# Reshaping a nanobody against an FBA_2 domain protein

A phenylalanine on a loop, in the company of a tyrosine, an isoleucine and several acidic side chains, marked the site for this nanobody. The target was an FBA_2 domain-containing protein from *Caenorhabditis tropicalis*.

Target sequence: MEKVTIYASTLDRHEIDYDFIKNFKVLVIEGVTELTIPIIQNLQNQIVHFQLYLNDFLQNPDFIVLIKNWVAKSKPIGSCFTFLCFEDESGLITILNRVRDQIEGAVAGDKCVNIPMSNSTVLKVSYEECTEIKSLIKMTVVPL

Starting nanobody: EVQLVESGGGLVQAGGSLRLSCVASGIDFELALLAWYRQPPGNERDWVATILGDRVRYADSVKGRFTVSRDNAKNTLYLQMNSLEPEDTATYYCWDDYSEIWGQGTLVTVSS

Co-folded model of the target and the binder:
Amino acid sequence: MEKVTIYASTLDRHEIDYDFIKNFKVLVIEGVTELTIPIIQNLQNQIVHFQLYLNDFLQNPDFIVLIKNWVAKSKPIGSCFTFLCFEDESGLITILNRVRDQIEGAVAGDKCVNIPMSNSTVLKVSYEECTEIKSLIKMTVVPL
Amino acid sequence: EVQLVESGGGLVQAGGSLRLSCVASGIDFELALLAWYRQPPGNERDWVATILGDRVRYADSVKGRFTVSRDNAKNTLYLQMNSLEPEDTATYYCWDDYSEIWGQGTLVTVSS
């Protein structure tokens, strides 16, 4: 099982070699660019760490589209996307409240929202504050 | 090579103002997450403010008195400090999140 790290910039985002990167279990994307739903939805890796600040995406209806896509496709246990976010806790709570309010069946928990996917799996959308400037939003498929 | 160079520090009376500058090279300045920190004499570095694009966050102790701005044409980050207090006495540093590089610092002394 291999991990690959790629650098994304506004000039090179259309040059992502999806056939190459899909062969890795873990994809790390670094950079200073904005990513949009067409790019993010094309990523087939089990684990993707977005090591760039995706505030606009996370606060956009496209984040809800991504979550609905994962539920509709019944993403397997161990699927995990993480996103860096430049927000304080109130901003993180606002993001999660939109998920709770816009996803049918979503249930609030401690710093998370749980979305049933099947009788035995849940999509957990959670946050954590890493530093005073750096926070994390995580989407993880876990067993009930 | 990432380099951050602070300037504009000095001695100022309480209630006064200063503007600090941080000139950056070797980074994608317009898109970078950049921060100001300060280290009071004999103390640890404390977070002051952070800028990412149009988003700015401030420590509670400086809100309303300090303003962060940037000039992308000059690759320069600014800290405008108003209503200075003796507790603002510190060495002020700029910091780049991606490279984790610090500047050398610029000393601000606020006299009572």

Every structure and outcome here was predicted by a model, and none was verified by experiment. Numbering runs sequentially along each chain, not by an antibody scheme.

Initially, the nanobody's CDR2 loop gathered around that phenylalanine, Phe86. CDR1 reached target Val32, Tyr53 and Phe86, while CDR3 met Glu30, Tyr53, Ile133 and Lys134. A script made each mutant by substituting nanobody residues in the template, the best design so far.

## Arg57→Asn

This CDR2 substitution was predicted to destabilize the complex. Arg57 had rested against target Phe86 and Asp88 and hydrogen-bonded to the Glu132 backbone. The mutant could not be placed reliably, but asparagine was probably too short to do both jobs.

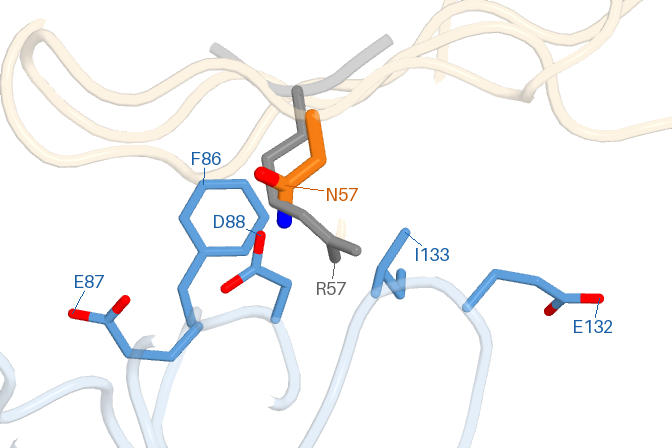
Arg57→Asn, with the old side chain gray, the new one orange, and target residues including Phe86, Asp88 and Glu132 blue. Throughout, dashed lines are the polar contacts of just the one model drawn; some don't hold up in repeat predictions, and the text doesn't count them.

## Asp28→Glu + Val56→Ile

Together, these were predicted to stabilize the complex, and the mutant became the template. In CDR1, the longer Glu28 kept aspartate's contact with target Val32, reached Leu11 and hydrogen-bonded to Ser9. Binder position 56 only grazed target Phe86 either way. Glutamate's reach was a plausible explanation, though neither substitution was tested alone.

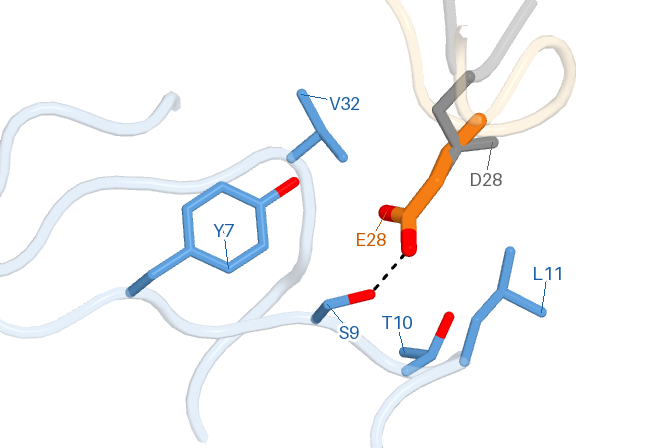
Asp28→Glu beside target Ser9, Leu11 and Val32.

## Leu52→Val + Asp97→Glu

The model predicted strong destabilization and left the mutant's position uncertain. Leu52 had touched target Tyr53 and Phe86, while Asp97 in CDR3 hydrogen-bonded to that tyrosine. Both substitutions preserved chemistry but altered length, which may have spoiled the fit.

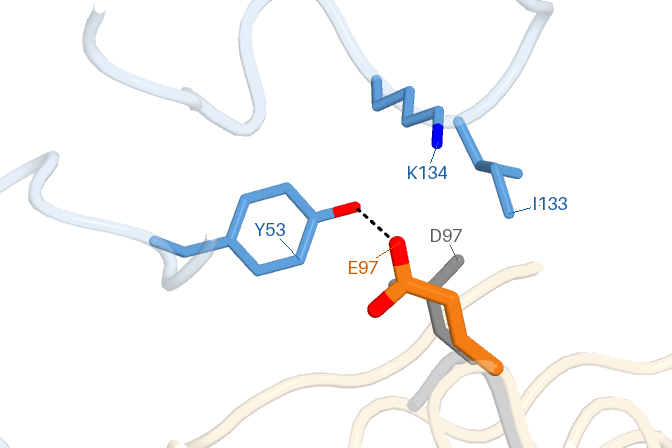
Asp97→Glu near target Tyr53, Ile133 and Lys134.

## Arg55→Glu + Arg57→Lys

This CDR2 pair was predicted to destabilize the complex. Arg55 had formed salt bridges with target Asp56 and Glu87 and a hydrogen bond with Gln59. Glu55 lost these and brought a negative charge near Glu87, probably causing repulsion. Lys57 still touched target Phe86 but lost Asp88 and the Glu132 backbone bond.

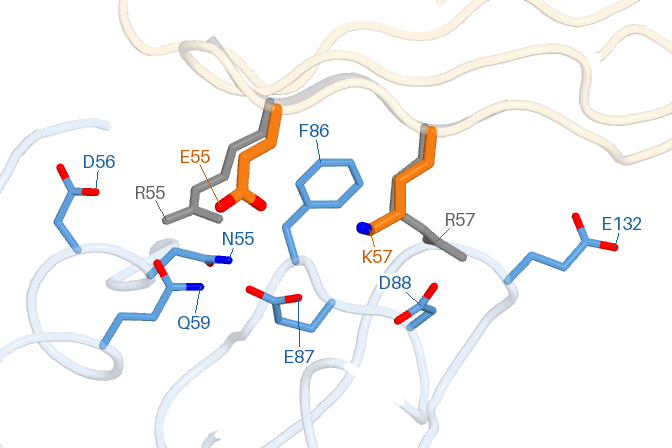
Arg55→Glu + Arg57→Lys among target Asp56, Gln59, Phe86, Glu87 and Glu132.

## Leu33→Asn

A less stable complex was predicted. Like leucine, this CDR1 asparagine contacted target Tyr53 and Phe86, and it added a hydrogen bond to Tyr53. Elsewhere, binder Tyr98 lost target Tyr7. The aromatic rings apparently preferred a hydrophobic neighbor to an extra polar bond.

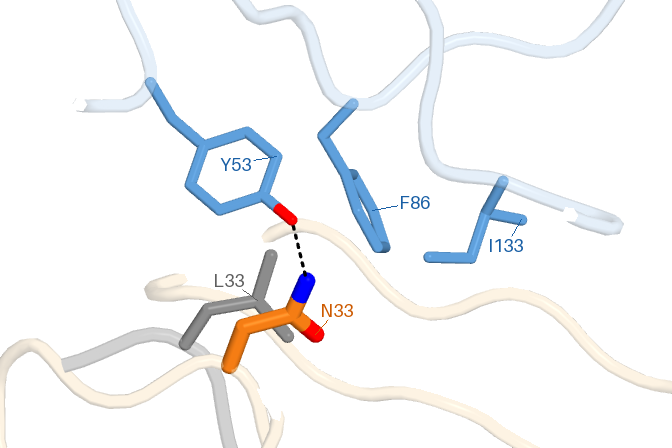
Leu33→Asn beside target Tyr53, Phe86 and Ile133.

## Ile56→Val + Arg57→Ile

These substitutions were predicted to destabilize the complex. Ile57 lay against target Phe86, Glu87 and Asp88, but its side chain could not hydrogen-bond to Glu132. Val56 made no lasting contact, and binder Arg55 lost target Asn55 and Gln59. Hydrophobic contact seemingly failed to replace the polar links.

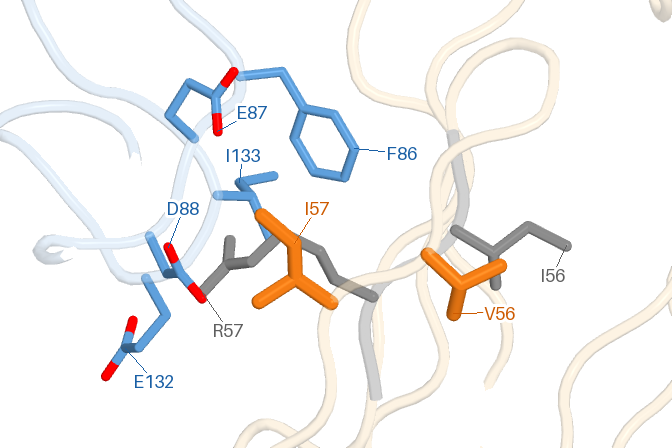
Ile56→Val + Arg57→Ile near target Phe86, Glu87, Asp88 and Glu132.

## Leu33→Phe + Trp95→Arg

The prediction was a greatly destabilized complex, with no dependable binding geometry. Leu33 had sat against target Tyr53 and Phe86, and Trp95 in CDR3 had brushed target Ile133. Either extra bulk or a new charge could have disturbed this hydrophobic patch.

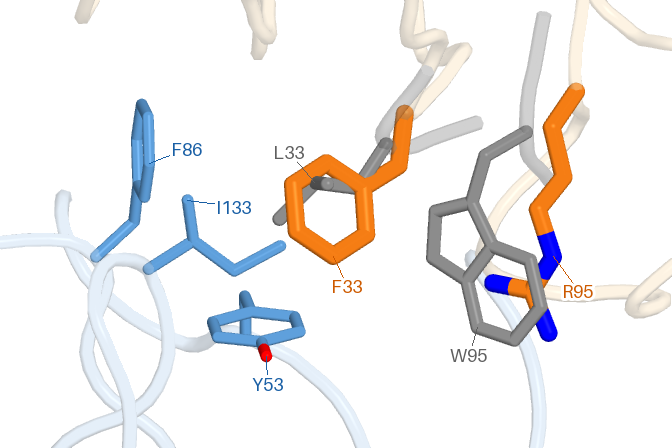
Leu33→Phe + Trp95→Arg with target Tyr53, Phe86 and Ile133.

## Leu33→Phe + Asp97→Arg

This combination was predicted to destabilize the complex severely, and its contacts could not be assigned. Both original residues had touched target Tyr53, so larger replacements may have crowded it. Phe33 was shared with the previous mutant but never isolated, leaving the charge reversal at 97 another suspect.

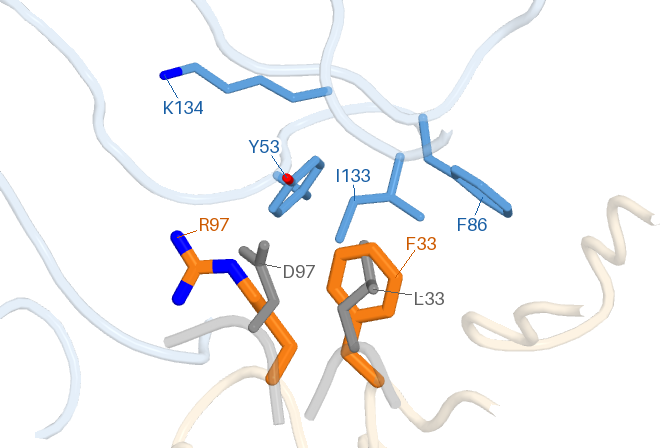
Leu33→Phe + Asp97→Arg with target Tyr53, Phe86 and Lys134.

## Thr50→Tyr

Tyrosine at this CDR2 position was predicted to stabilize the complex and was carried forward. It met target Phe86 and Ile133, as threonine had, but its ring probably covered them more fully. Binder Leu31 gained target Glu34, and framework Trp47 hydrogen-bonded to target Glu132, although contacts with target Asp88 and Tyr7 disappeared.

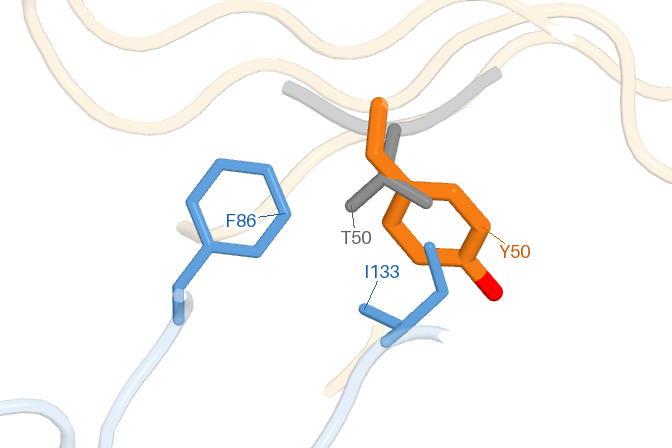
Thr50→Tyr beside target Phe86 and Ile133.

## Leu52→Ile + Asp97→Ile

A large loss of stability was predicted, without a trustworthy arrangement of the chains. Leu52 had contacted target Tyr53, Asn55 and Phe86, where isoleucine's earlier branching may have fitted poorly. Ile97 could supply neither aspartate's hydrogen bond to target Tyr53 nor its salt bridge with Lys134.

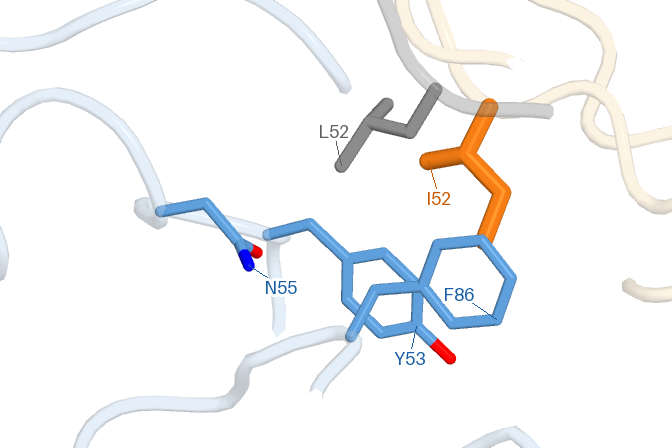
Leu52→Ile near target Tyr53, Asn55 and Phe86.

## Arg57→Tyr + Tyr98→Phe

The pair was predicted to destabilize the complex sharply. Arg57 had linked target Phe86 and the Glu132 backbone, while Tyr98 in CDR3 lay along target Glu30, Gly31 and Val32. Losing arginine's bond may have mattered, but the mutant's placement was too uncertain to tell.

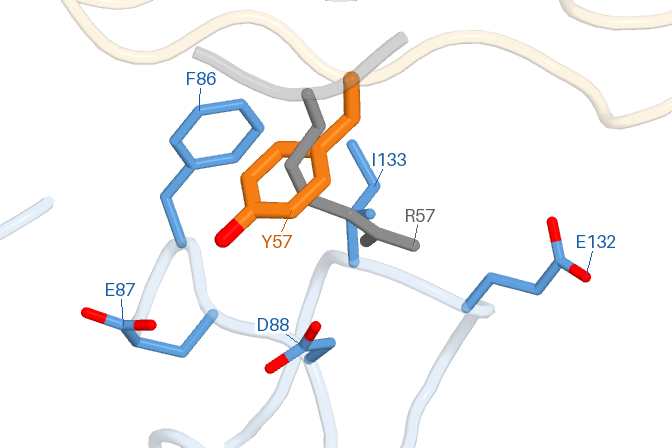
Arg57→Tyr near target Phe86, Asp88 and Glu132.

## Ile51→Leu + Asp97→Gln

Predicted to stabilize the complex, both substitutions entered the template. Position 51 in CDR2 lost its marginal contact with target Phe86. Gln97 leaned on target Tyr53, giving up aspartate's hydrogen bond there and its salt bridge with Lys134.

Binder Leu33 and Trp95 gained contact with target Ile133, while Trp47 lost that contact and its bond to Glu132. The rearranged hydrophobic packing may have outweighed the missing polar bonds.

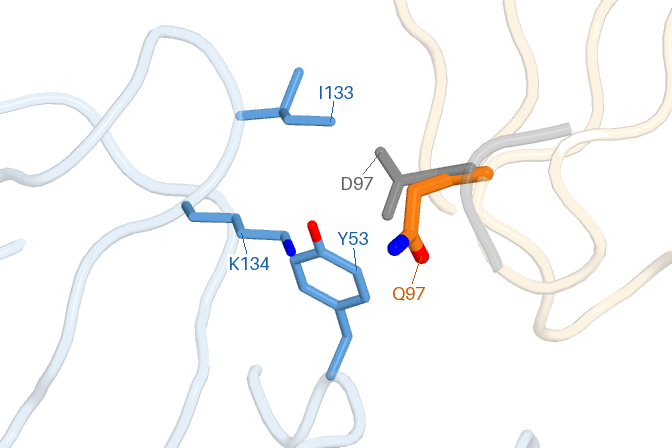
Asp97→Gln beside target Tyr53, Ile133 and Lys134.

## Gln97→Gly

Removing this side chain was predicted to destabilize the complex greatly. Its contact with target Tyr53 vanished, and binder Tyr98 lost target Gly31. Glycine probably left a gap and may also have loosened CDR3.

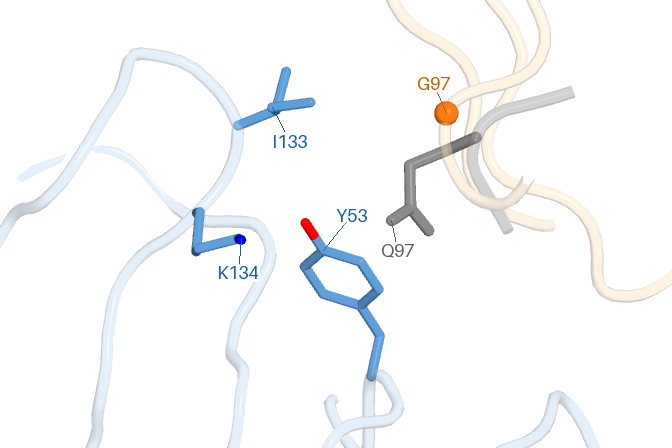
Gln97→Gly with target Tyr53, Ile133 and Lys134.

## Ala32→Ile

Strong destabilization was predicted for this CDR1 substitution. Alanine had only skimmed target Val32, and isoleucine found no stable partner. Binder Glu28, Trp95 and Gln97 lost target Val32, Ile133 and Tyr53, respectively, suggesting that the added bulk displaced both loops.

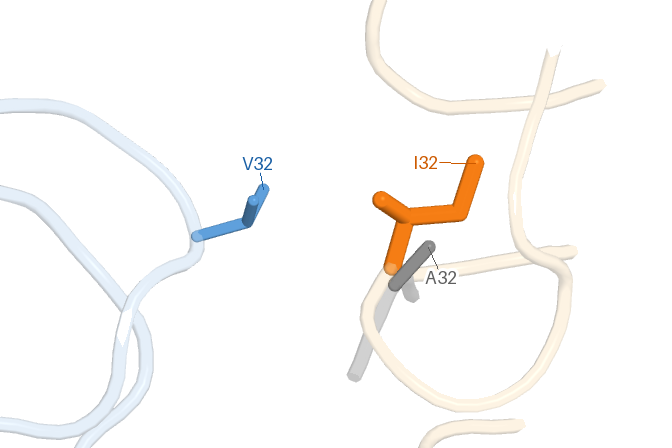
Ala32→Ile near target Val32.

## Arg57→Ile + Tyr98→Trp

This mutant was predicted to form a far less stable complex, and its orientation was unresolved. Isoleucine could not keep arginine's bond to target Glu132, and tryptophan may have been too large where Tyr98 had met target Tyr7, Gly31 and Val32.

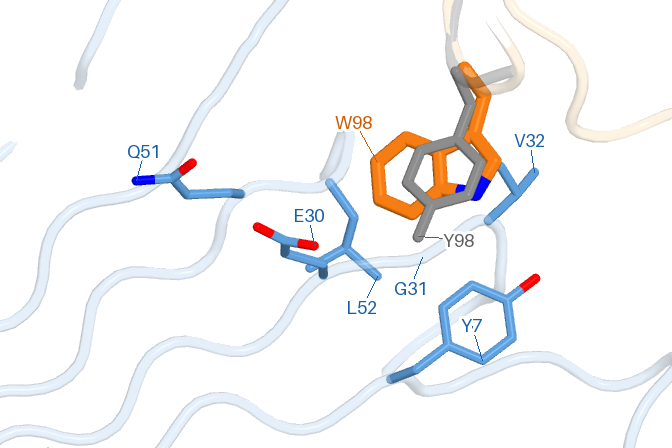
Tyr98→Trp, overlaid on the template's pose, near target Tyr7, Gly31 and Val32.

## Gln97→Asp

Restoring aspartate was predicted to destabilize the complex strongly. The salt bridge with target Lys134 returned, as did binder Trp47's earlier contacts, but position 97 left target Tyr53, and binder Leu33 and Trp95 lost target Ile133. Because Leu51 remained, this isolated glutamine's advantage in this template: a salt bridge can apparently cost more in surrounding packing than it repays.

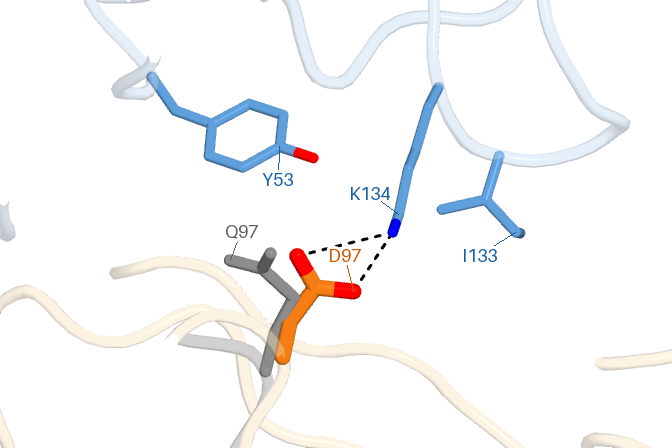
Gln97→Asp beside target Tyr53, Ile133 and Lys134.

## Leu31→Gln + Tyr50→Val

These were predicted to destabilize the complex substantially, leaving no reliable view of the new contacts. Leu31 had touched target Thr33 and Glu34, and Tyr50 had covered target Phe86 and Ile133. Valine probably covered less, though the polar Gln31 could also have contributed.

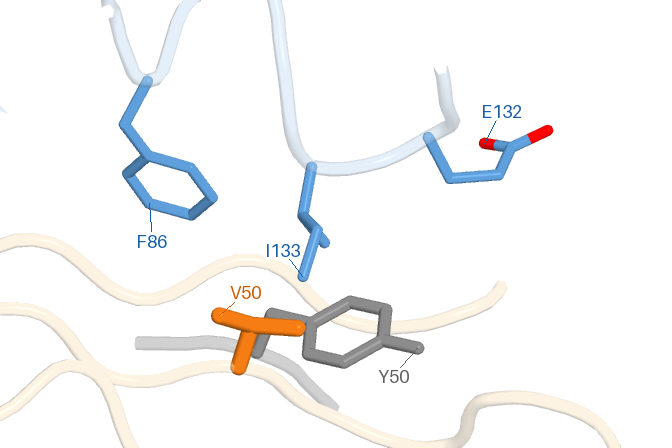
Tyr50→Val near target Phe86, Glu132 and Ile133.

## The final design and what the target favored

The best design combined Asp28→Glu + Thr50→Tyr + Ile51→Leu + Val56→Ile + Asp97→Gln. Its complex was predicted to be far more stable than the starting one, with a confidently modelled interface.

Final sequence: EVQLVESGGGLVQAGGSLRLSCVASGIEFELALLAWYRQPPGNERDWVAYLLGDRIRYADSVKGRFTVSRDNAKNTLYLQMNSLEPEDTATYYCWDQYSEIWGQGTLVTVSS

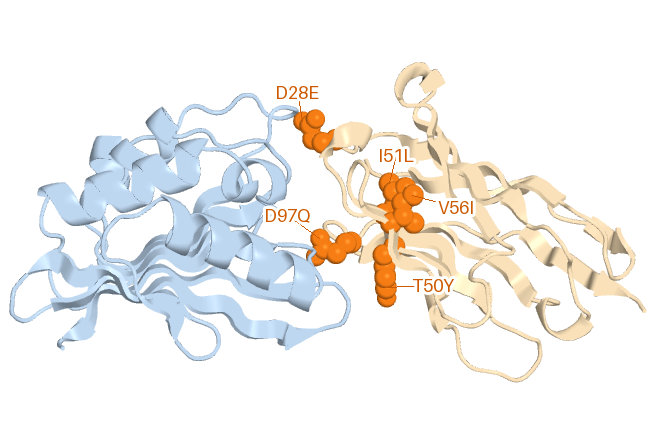
The final complex, with the target pale blue, the nanobody pale orange and the substituted side chains as orange spheres.

The predictions favored a hydrophobic cover over target Tyr53, Phe86 and Ile133, supplied by binder leucines at 33 and 52, tyrosine at 50 and tryptophan at 95. Beside it, neutral glutamine at 97 was preferred to aspartate or glycine.

At the acidic edge, they favored long, positive hydrogen-bond donors: binder Arg55 for target Asp56 and Gln59, and Arg57 for the target's Glu132 backbone. Binder Glu28, Leu31 and Tyr98 covered the region around target Val32, although their individual contributions were not isolated.

The clearest things to avoid, according to the single substitutions, were bulk at binder position 32, a polar side chain at 33 and a short one at 57. Paired substitutions also cautioned against negative charge at 55, positive charge at 95 and reshaping Leu52.